# Nanobody variants against a Burkholderiales translational machinery protein

The target was a translational machinery protein from Burkholderiales, possibly a single domain of it.

Target sequence: MLSNHVVAWIDHAQAHVIHFNPEAAETEVIKTHSSHPHNKSNANTAESTHYFNAVASALDGAREILLVGPGLEKQAFMKHLEQHHHGVAKCVMGVETVDHPTDGQLLKYARKYFLKVDQML

Starting nanobody, numbered sequentially rather than by an antibody scheme: QWQLVESGGGLVQAGGSLRLSCTASGFSLEDKPVGWYRQTAGNEREWVAFINGVDYTKYADSVKGRFTISRDNAKNTVYLQMNSLKPEDTAVYYCAALATIEGEPGPYWGQGTPVTVSS

Modelled complex:
Amino acid sequence: MLSNHVVAWIDHAQAHVIHFNPEAAETEVIKTHSSHPHNKSNANTAESTHYFNAVASALDGAREILLVGPGLEKQAFMKHLEQHHHGVAKCVMGVETVDHPTDGQLLKYARKYFLKVDQML
Amino acid sequence: QWQLVESGGGLVQAGGSLRLSCTASGFSLEDKPVGWYRQTAGNEREWVAFINGVDYTKYADSVKGRFTISRDNAKNTVYLQMNSLKPEDTAVYYCAALATIEGEPGPYWGQGTPVTVSS
């Protein structure tokens, strides 16, 4: 399925990545191998980098990306993209706080968001 | 209470430059998509320039190479630097930000700043 839009909800433990177009949507879940709530020490940088690289790979090829999540992981991920995945970073439209949605709620939120982006373009 | 306020418009001769400012209060523009638009009387609002949450920029073909959008997070401001202005750039210029304020997602619009480019 060719996707023009992606939303990624990300926290310390997992990311839910939904690729969608007007007719369809596909969800991928990427889980960290670590149980740490969030990286409070540089000693866990390799685990965070592996997790963030896996999420970035799931975003590859998207034209427009929305990053969301309940906490600080979305900002940390955005910094990772800026440093290591410039092509993906350029496609990020914004970063918003969204608490633990179901995948259906996340998709509805993302569809509304991108309709509003389209009004801006 | 929030505001999004454009400033920097005015009268300028063709070939001149202006810098427009779009400043937010009551909410942050950091990591938010922001666009500049312009409108002449009797016409629909035209998109001019866009900056995404990570400072990647896009421009309408009519302004590429002449206009530059940029962000200053310390001042909570987005700029539109307009160079080599032409009479056809005459319009009221608006900014809009896609942000969530009190649970309601935007876009949120400024009031506009008029720009007149004379021959």
């Amino acid at each position: 399925m060719l996707s023009n839009h992606v939303v990624a909800w990300i926290d310390h433990a997992q990311a839910h990545v939904i690729h969608f177009n007007p007719e369809a949507a596909e969800t991928e879940v990427i889980k960290t191998h670590s149980s740490h709530p969030h990286n409070k020490s540089n000693a866990n940088t390799a685990e965070s980098t592996h997790y963030f690289n896996a999420v970035a790979s799931a975003l590859d090829g998207a034209r427009e990306i929305l990053l969301v999540g309940p906490g600080l992981e979305k900002q940390a991920f955005m910094k990772h993209l800026e440093q290591h995945h410039h092509g993906v970073a350029k496609c990020v439209m914004g970063v918003e706080t969204v608490d633990h949605p179901t995948d259906g709620q996340l998709l509805k939120y993302a569809r509304k968001y991108f309709l509003k982006v389209d009004q801006m373009l | 209470q929030w505001q999004l306020v454009e400033s920097g418009g005015g009268l300028v001769q063709a070939g001149g430059s202006l810098r427009l400012s779009c400043t937010a209060s009551g909410f942050s523009l950091e990591d938010k998509p922001v666009g500049w638009y312009r409108q002449t009387a009797g016409n629909e609002r035209e998109w001019v320039a866009f900056i995404n949450g990570v400072d990647y920029t896009k421009y309408a073909d009519s302004v590429k190479g002449r206009f530059t959008i940029s962000r200053d997070n310390a001042k909570n401001t987005v700029y539109l630097q307009m160079n080599s202005l032409k009479p056809e750039d005459t319009a009221v210029y608006y900014c809009a930000a896609l942000a969530t304020i009190e649970g309601e997602p935007g876009p949120y619009w400024g009031q506009g700043t008029p720009v007149t480019v004379s021959s």

All complexes described here were modelled, so both the structures and the binding outcomes are predictions, not measurements.

## Round 1: F50V

F50V shrank a binder CDR2 residue whose ring lay against target M93 and L121. The mutation was predicted to be damaging relative to the reference, the best design so far, which remained the starting nanobody. The variant could not be placed reliably on the target. Valine was probably too short to cover this hydrophobic patch.

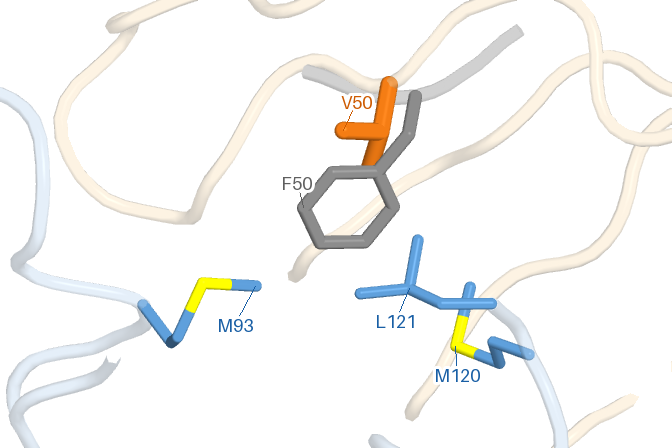
F50V beside target M93, M120 and L121, with the old side chain in gray, the new one in orange and target residues in blue. Each close-up shows one of several predicted models, with close polar atoms joined by dashes; the discussion ignores those that don't recur across predictions.

## Round 2: G35L

G35L added a side chain in CDR1, where glycine only grazed target M120. It was predicted to be neutral and was not kept. The leucine settled against M120, while binder N52 and V54 reached target A89 and binder P105 met target Y113. Losses may have offset these gains: binder F50 left target L121, and binder N52 and G53 lost their contacts with target M93.

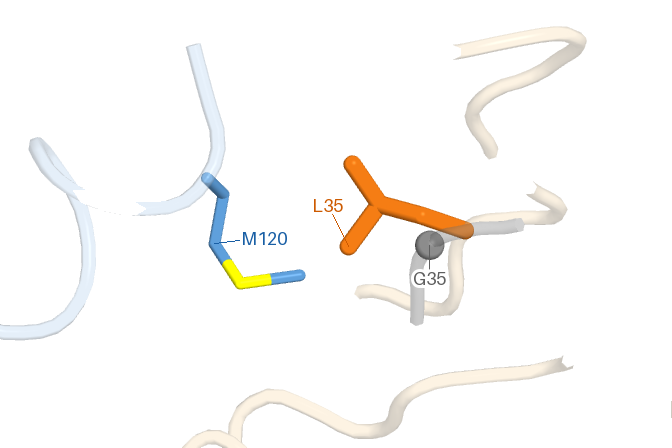
G35L shown with target M120.

## Round 3: T100I

T100I replaced a CDR3 threonine that lay just within reach of target E96 and Y109. By the model, the variant was about as likely to bind as the reference, which stayed in place. Isoleucine made fuller contact with both residues, but target M93 lost its packing with binder N52 and its backbone hydrogen bond with binder G53. The exchange appeared roughly even.

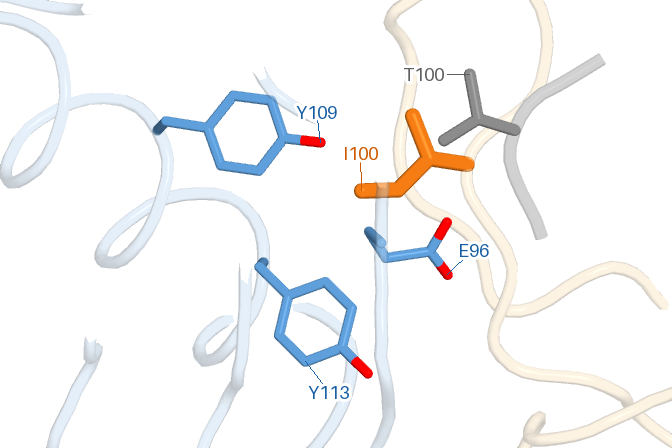
T100I near target E96, Y109 and Y113.

## Round 4: L98Y

L98Y put an aromatic ring in place of a CDR3 leucine nestled among Y113, K116, V117 and M120 on a target helix. The change was predicted to be strongly deleterious and was discarded. No dependable complex emerged. A plausible reading was that this largely nonpolar site could not accommodate a bulky, rigid ring with a polar tip.

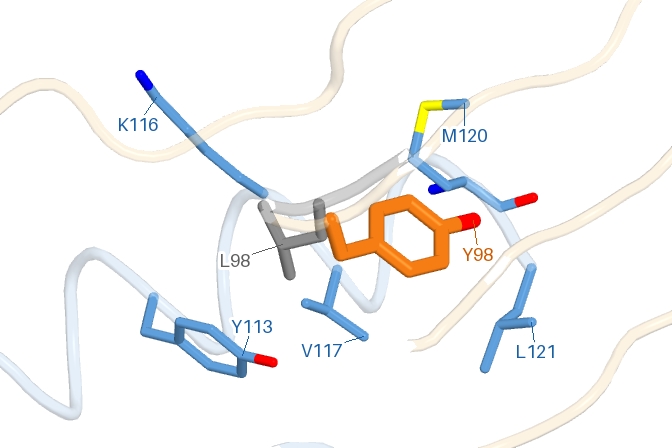
L98Y among target Y113, K116, V117, M120 and L121.

## Round 5: N52D

N52D altered a CDR2 asparagine that hydrogen-bonded to the backbone of target K90 and V92 and touched M93. The model made this variant less likely to bind, so the reference stood. Its binding geometry was uncertain. Aspartate has nearly the same shape as asparagine, but it would probably have pointed a negative charge at backbone carbonyl oxygens.

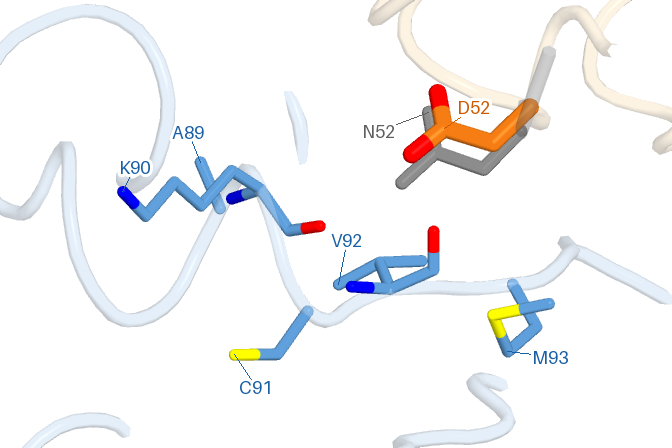
N52D alongside the target stretch from A89 to M93.

## Round 6: A97F

A97F enlarged a CDR3 alanine that had only marginal contact with target M120. The mutation was predicted to be deleterious and was dropped. The model gave no trustworthy arrangement from which to read new contacts. Since the alanine contributed so little directly, the ring may have disturbed the nanobody's own packing at the base of CDR3.

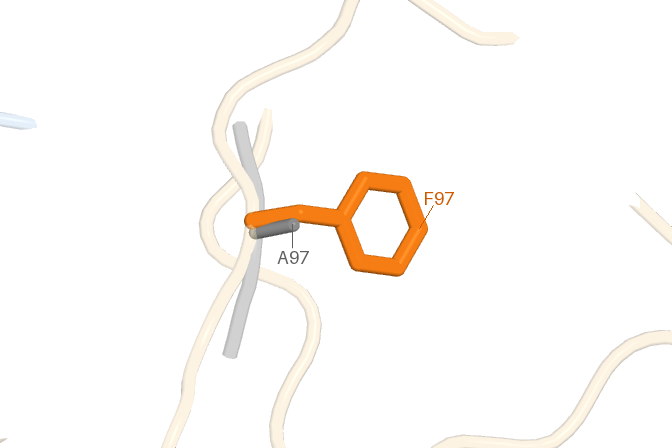
A97F, with no target residue near enough to be drawn.

## Round 7: L98A

L98A trimmed the binder leucine that rested on target Y113, K116, V117 and M120. It was predicted to be tolerated, with no advantage, and the reference was unchanged. Alanine still touched V117 and M120. Binder P105 picked up target Y113, while binder N52 lost its packing with target M93. Set beside the tyrosine result, this suggested that the site coped better with a small nonpolar residue than with a larger, more polar one.

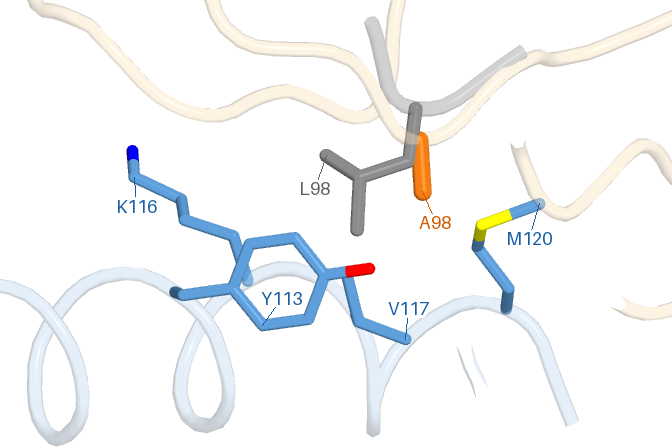
L98A facing target Y113, K116, V117 and M120.

## Round 8: K32Y

K32Y exchanged a CDR1 lysine that lay along target E96. The variant was much less likely to bind, by the model, and was set aside. It had no well-defined position on the target. Removing a positive charge beside the glutamate may have been costly, or the ring may have fitted poorly where a flexible chain had been. This one mutation could not separate the two explanations.

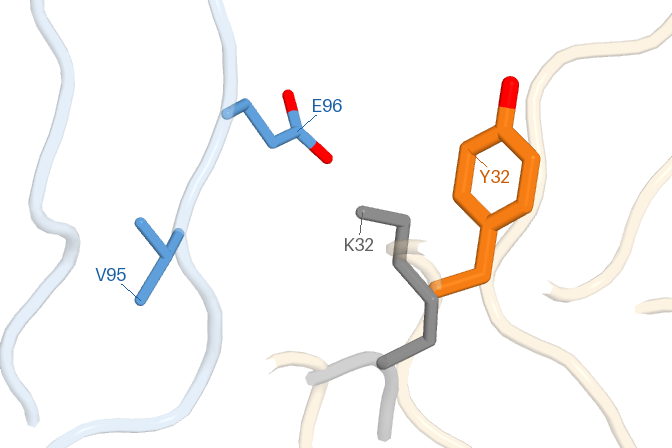
K32Y next to target V95 and E96.

## Round 9: L98H

L98H introduced histidine at the binder leucine that contacted target Y113, K116, V117 and M120. It was predicted to be severely damaging and was not carried forward. The modelled complex was too uncertain to interpret. Histidine is smaller than tyrosine, yet it is also rigid and polar, and its ring nitrogens probably lacked hydrogen-bond partners against V117 and M120.

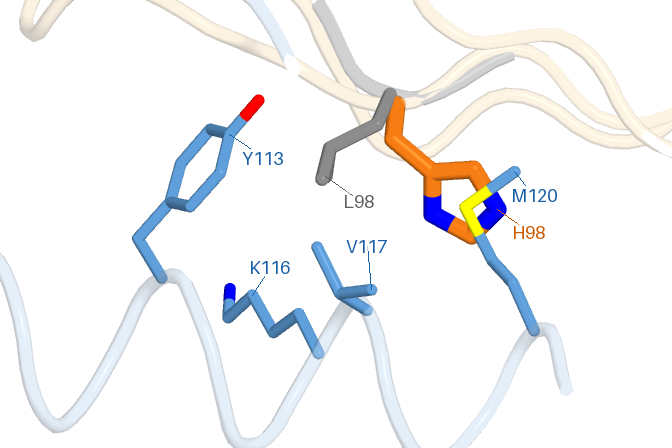
L98H laid onto the reference pose, with target Y113, K116, V117 and M120.

## Round 10: L98E

L98E placed an acid at the same binder position, where leucine touched target K116 as well as Y113, V117 and M120. By the model, binding became far less likely, and the reference was retained. No convincing binding mode was found. The cost of burying a carboxylate probably outweighed any attraction to K116. Because alanine had been tolerated, loss of the leucine alone was an unlikely cause.

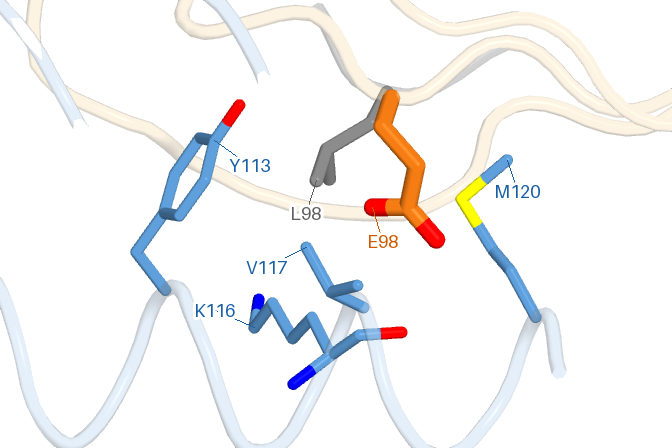
L98E superimposed on the reference pose beside target Y113, K116, V117 and M120.

## Round 11: A96R

A96R put a long, charged side chain at the start of CDR3, where alanine just brushed target M120. The mutation was predicted to be highly deleterious and was rejected. The model could not settle on a complex. Arginine may have lacked room, or it may have carried its charge into the hydrophobic surface around M120.

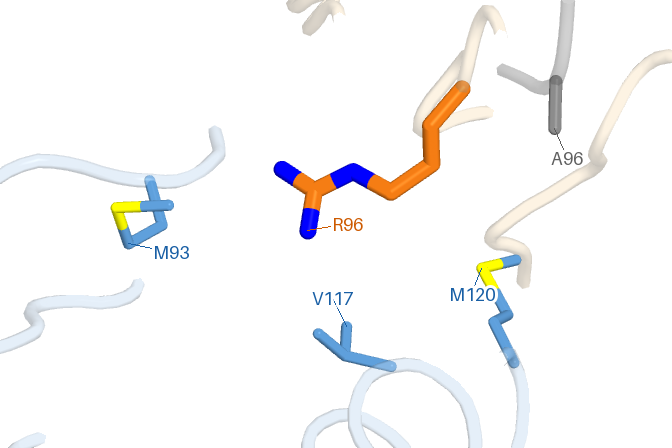
A96R with target M93, V117 and M120.

## Round 12: A99P

A99P changed a CDR3 alanine in glancing contact with target E96. It was predicted to be damaging, leaving the reference as it was. With the variant's placement in doubt, contacts offered no explanation. Proline restricts the backbone and removes an amide hydrogen, so it may have distorted the loop next to binder L98.

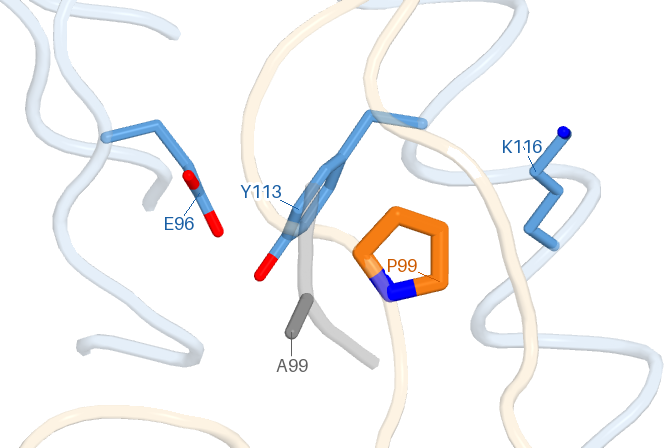
A99P overlaid on the reference pose, near target E96, Y113 and K116.

## Round 13: N52L

N52L removed the binder amide that hydrogen-bonded to the backbone of target K90 and V92 and sat against M93. The change was predicted to be neutral and was not adopted. Leucine kept only the M93 contact. Binder F50 shifted from target M93 to M120, binder G53 lost its backbone bond to M93, and binder V54 left target M78. The asparagine's hydrogen bonds thus seemed dispensable, which pointed to charge as the likelier problem with aspartate.

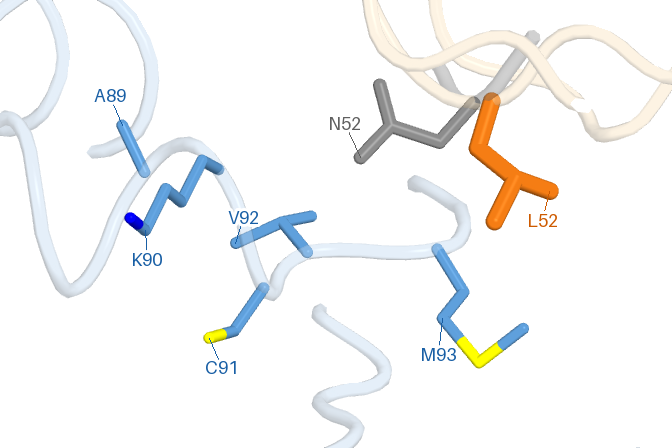
N52L beside target A89, K90, C91, V92 and M93.

## Round 14: T100S

T100S took a methyl group from the binder threonine at the fringe of target E96 and Y109. By the model, the variant was neither more nor less likely to bind, and the starting design remained the reference. Serine formed a hydrogen bond with Y109. That bond perhaps did little more than replace one with water, and neither serine nor isoleucine had made a clear difference here.

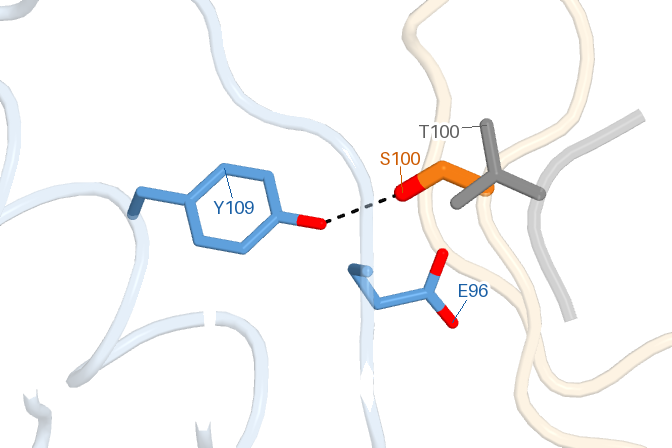
T100S shown with target E96 and Y109.

## Round 15: P107I

P107I replaced a CDR3 proline that leaned on target K116 and M120. The mutation was predicted to be strongly advantageous, and the variant became the reference. Isoleucine preserved those contacts and extended to target Q119. Elsewhere in the loop, binder T100 now packed against target E96 and Y109, and its backbone hydrogen-bonded to E96. The branched hydrophobic side chain probably covered the helix more fully, and release of the proline's constraint may have let CDR3 sit closer.

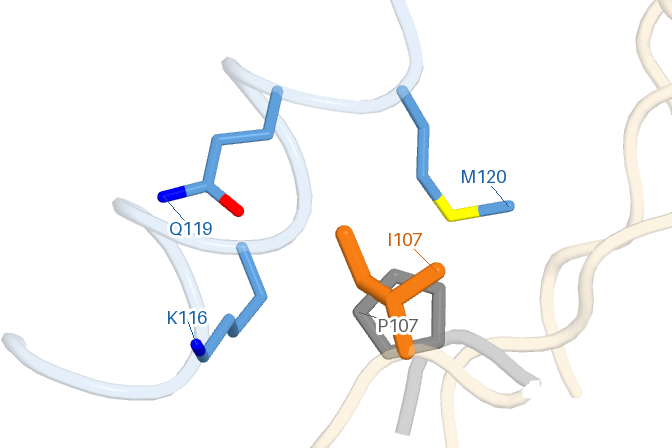
P107I against target K116, Q119 and M120.

## Round 16: G53A

G53A, made on the reference carrying P107I, added a methyl group to a CDR2 glycine that shared a backbone hydrogen bond with target M93. It was predicted to be beneficial and was carried into a new reference. Alanine retained that bond, formed another with the backbone of target V92, and contacted V92 and G94. Binder V54 traded target V92 for E82. The methyl likely filled a small gap, and alanine's lower flexibility may have steadied the backbone pairing.

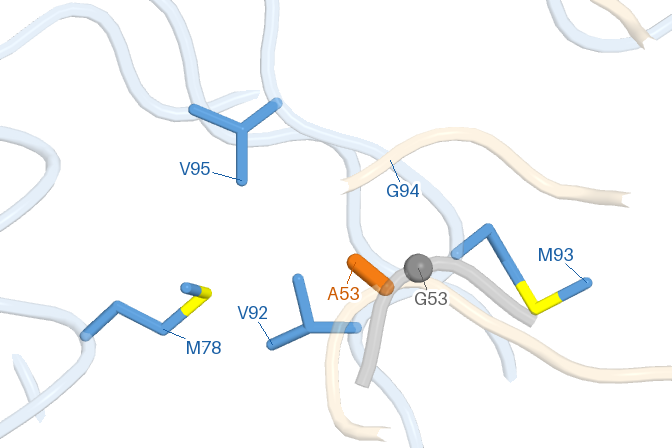
G53A near target M78 and the stretch from V92 to V95.

## Round 17: D31N

D31N removed the charge from a CDR1 aspartate that touched target V95 and paired with it through a backbone hydrogen bond. It was predicted to be tolerated but no better than the reference, so it was not kept. Asparagine maintained those interactions, hydrogen-bonded to target Q75 and reached target M78, while binder A53 gained packing with target M93. The contacts did not explain why these additions brought no benefit.

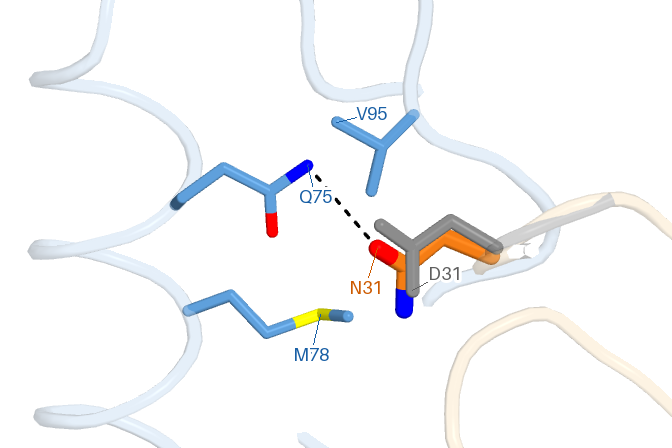
D31N with target Q75, M78 and V95.

## Round 18: P105L

P105L substituted a CDR3 proline that, in the current reference, lay against target Y109, K112 and Y113. The effect was predicted to be neutral, and the proline stayed. Leucine held on to Y109 and Y113 but exchanged K112 for K116. Binder T100 gained a side-chain hydrogen bond to target E96, while losing its backbone bond and packing there and its hydrogen bond to Y109. The loop seemed to rearrange without a net gain.

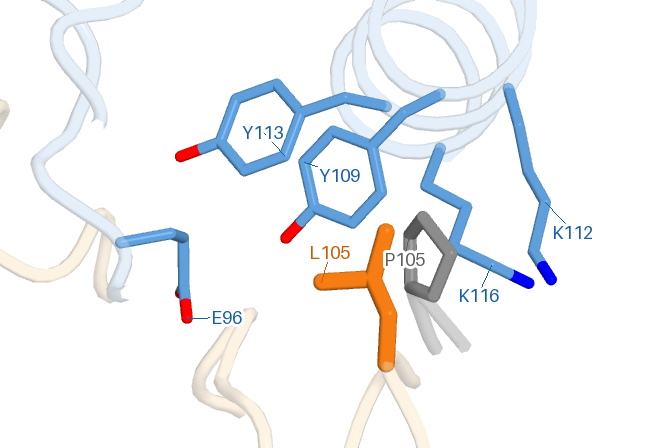
P105L among target E96, Y109, K112, Y113 and K116.

## The final design and what the target wants

The best design combined P107I and G53A and was, by the model, far more likely to bind than the starting nanobody. Its interface was predicted with confidence.

Final sequence: QWQLVESGGGLVQAGGSLRLSCTASGFSLEDKPVGWYRQTAGNEREWVAFINAVDYTKYADSVKGRFTISRDNAKNTVYLQMNSLKPEDTAVYYCAALATIEGEPGIYWGQGTPVTVSS

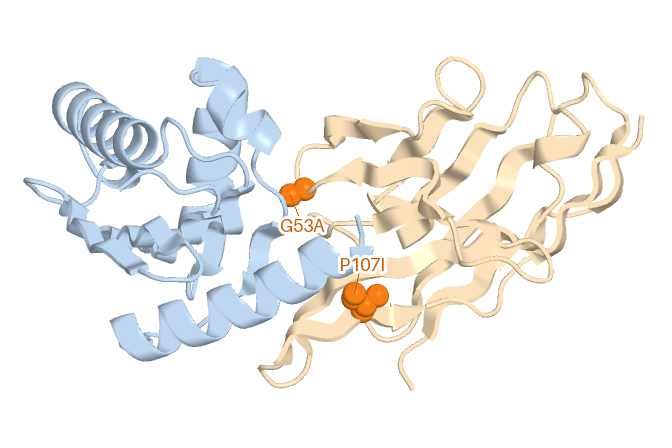
The whole final complex, with the target in pale blue, the binder in pale orange and the side chains changed by G53A and P107I as orange spheres.

The predictions favored nonpolar cover for the target helix running from Y109 to M120. Binder I107, the source of the largest gain, spanned target K116, Q119 and M120. Binder position 98 suited an aliphatic residue, either leucine or alanine. The binder's F50 ring bridged target M93, M120 and L121 and was preferred to valine. Binder Y37 hydrogen-bonded to the backbone of target M120, and binder E104 formed a salt bridge with target K112, although neither position was varied.

They also favored backbone pairing along target V92 to V95, supplied by binder A53 and D31, with alanine preferred to glycine at 53. Lysine was preferred to tyrosine at binder position 32, beside target E96, and position 52 accepted uncharged asparagine or leucine.

On the binder, the predictions argued against polar rings or an acid at 98, an acid at 52, arginine at 96, phenylalanine at 97 and proline at 99. The mutations tried at 31, 35, 100 and 105 added or rearranged contacts without changing the outcome, so a new contact alone was a poor guide to stronger predicted binding.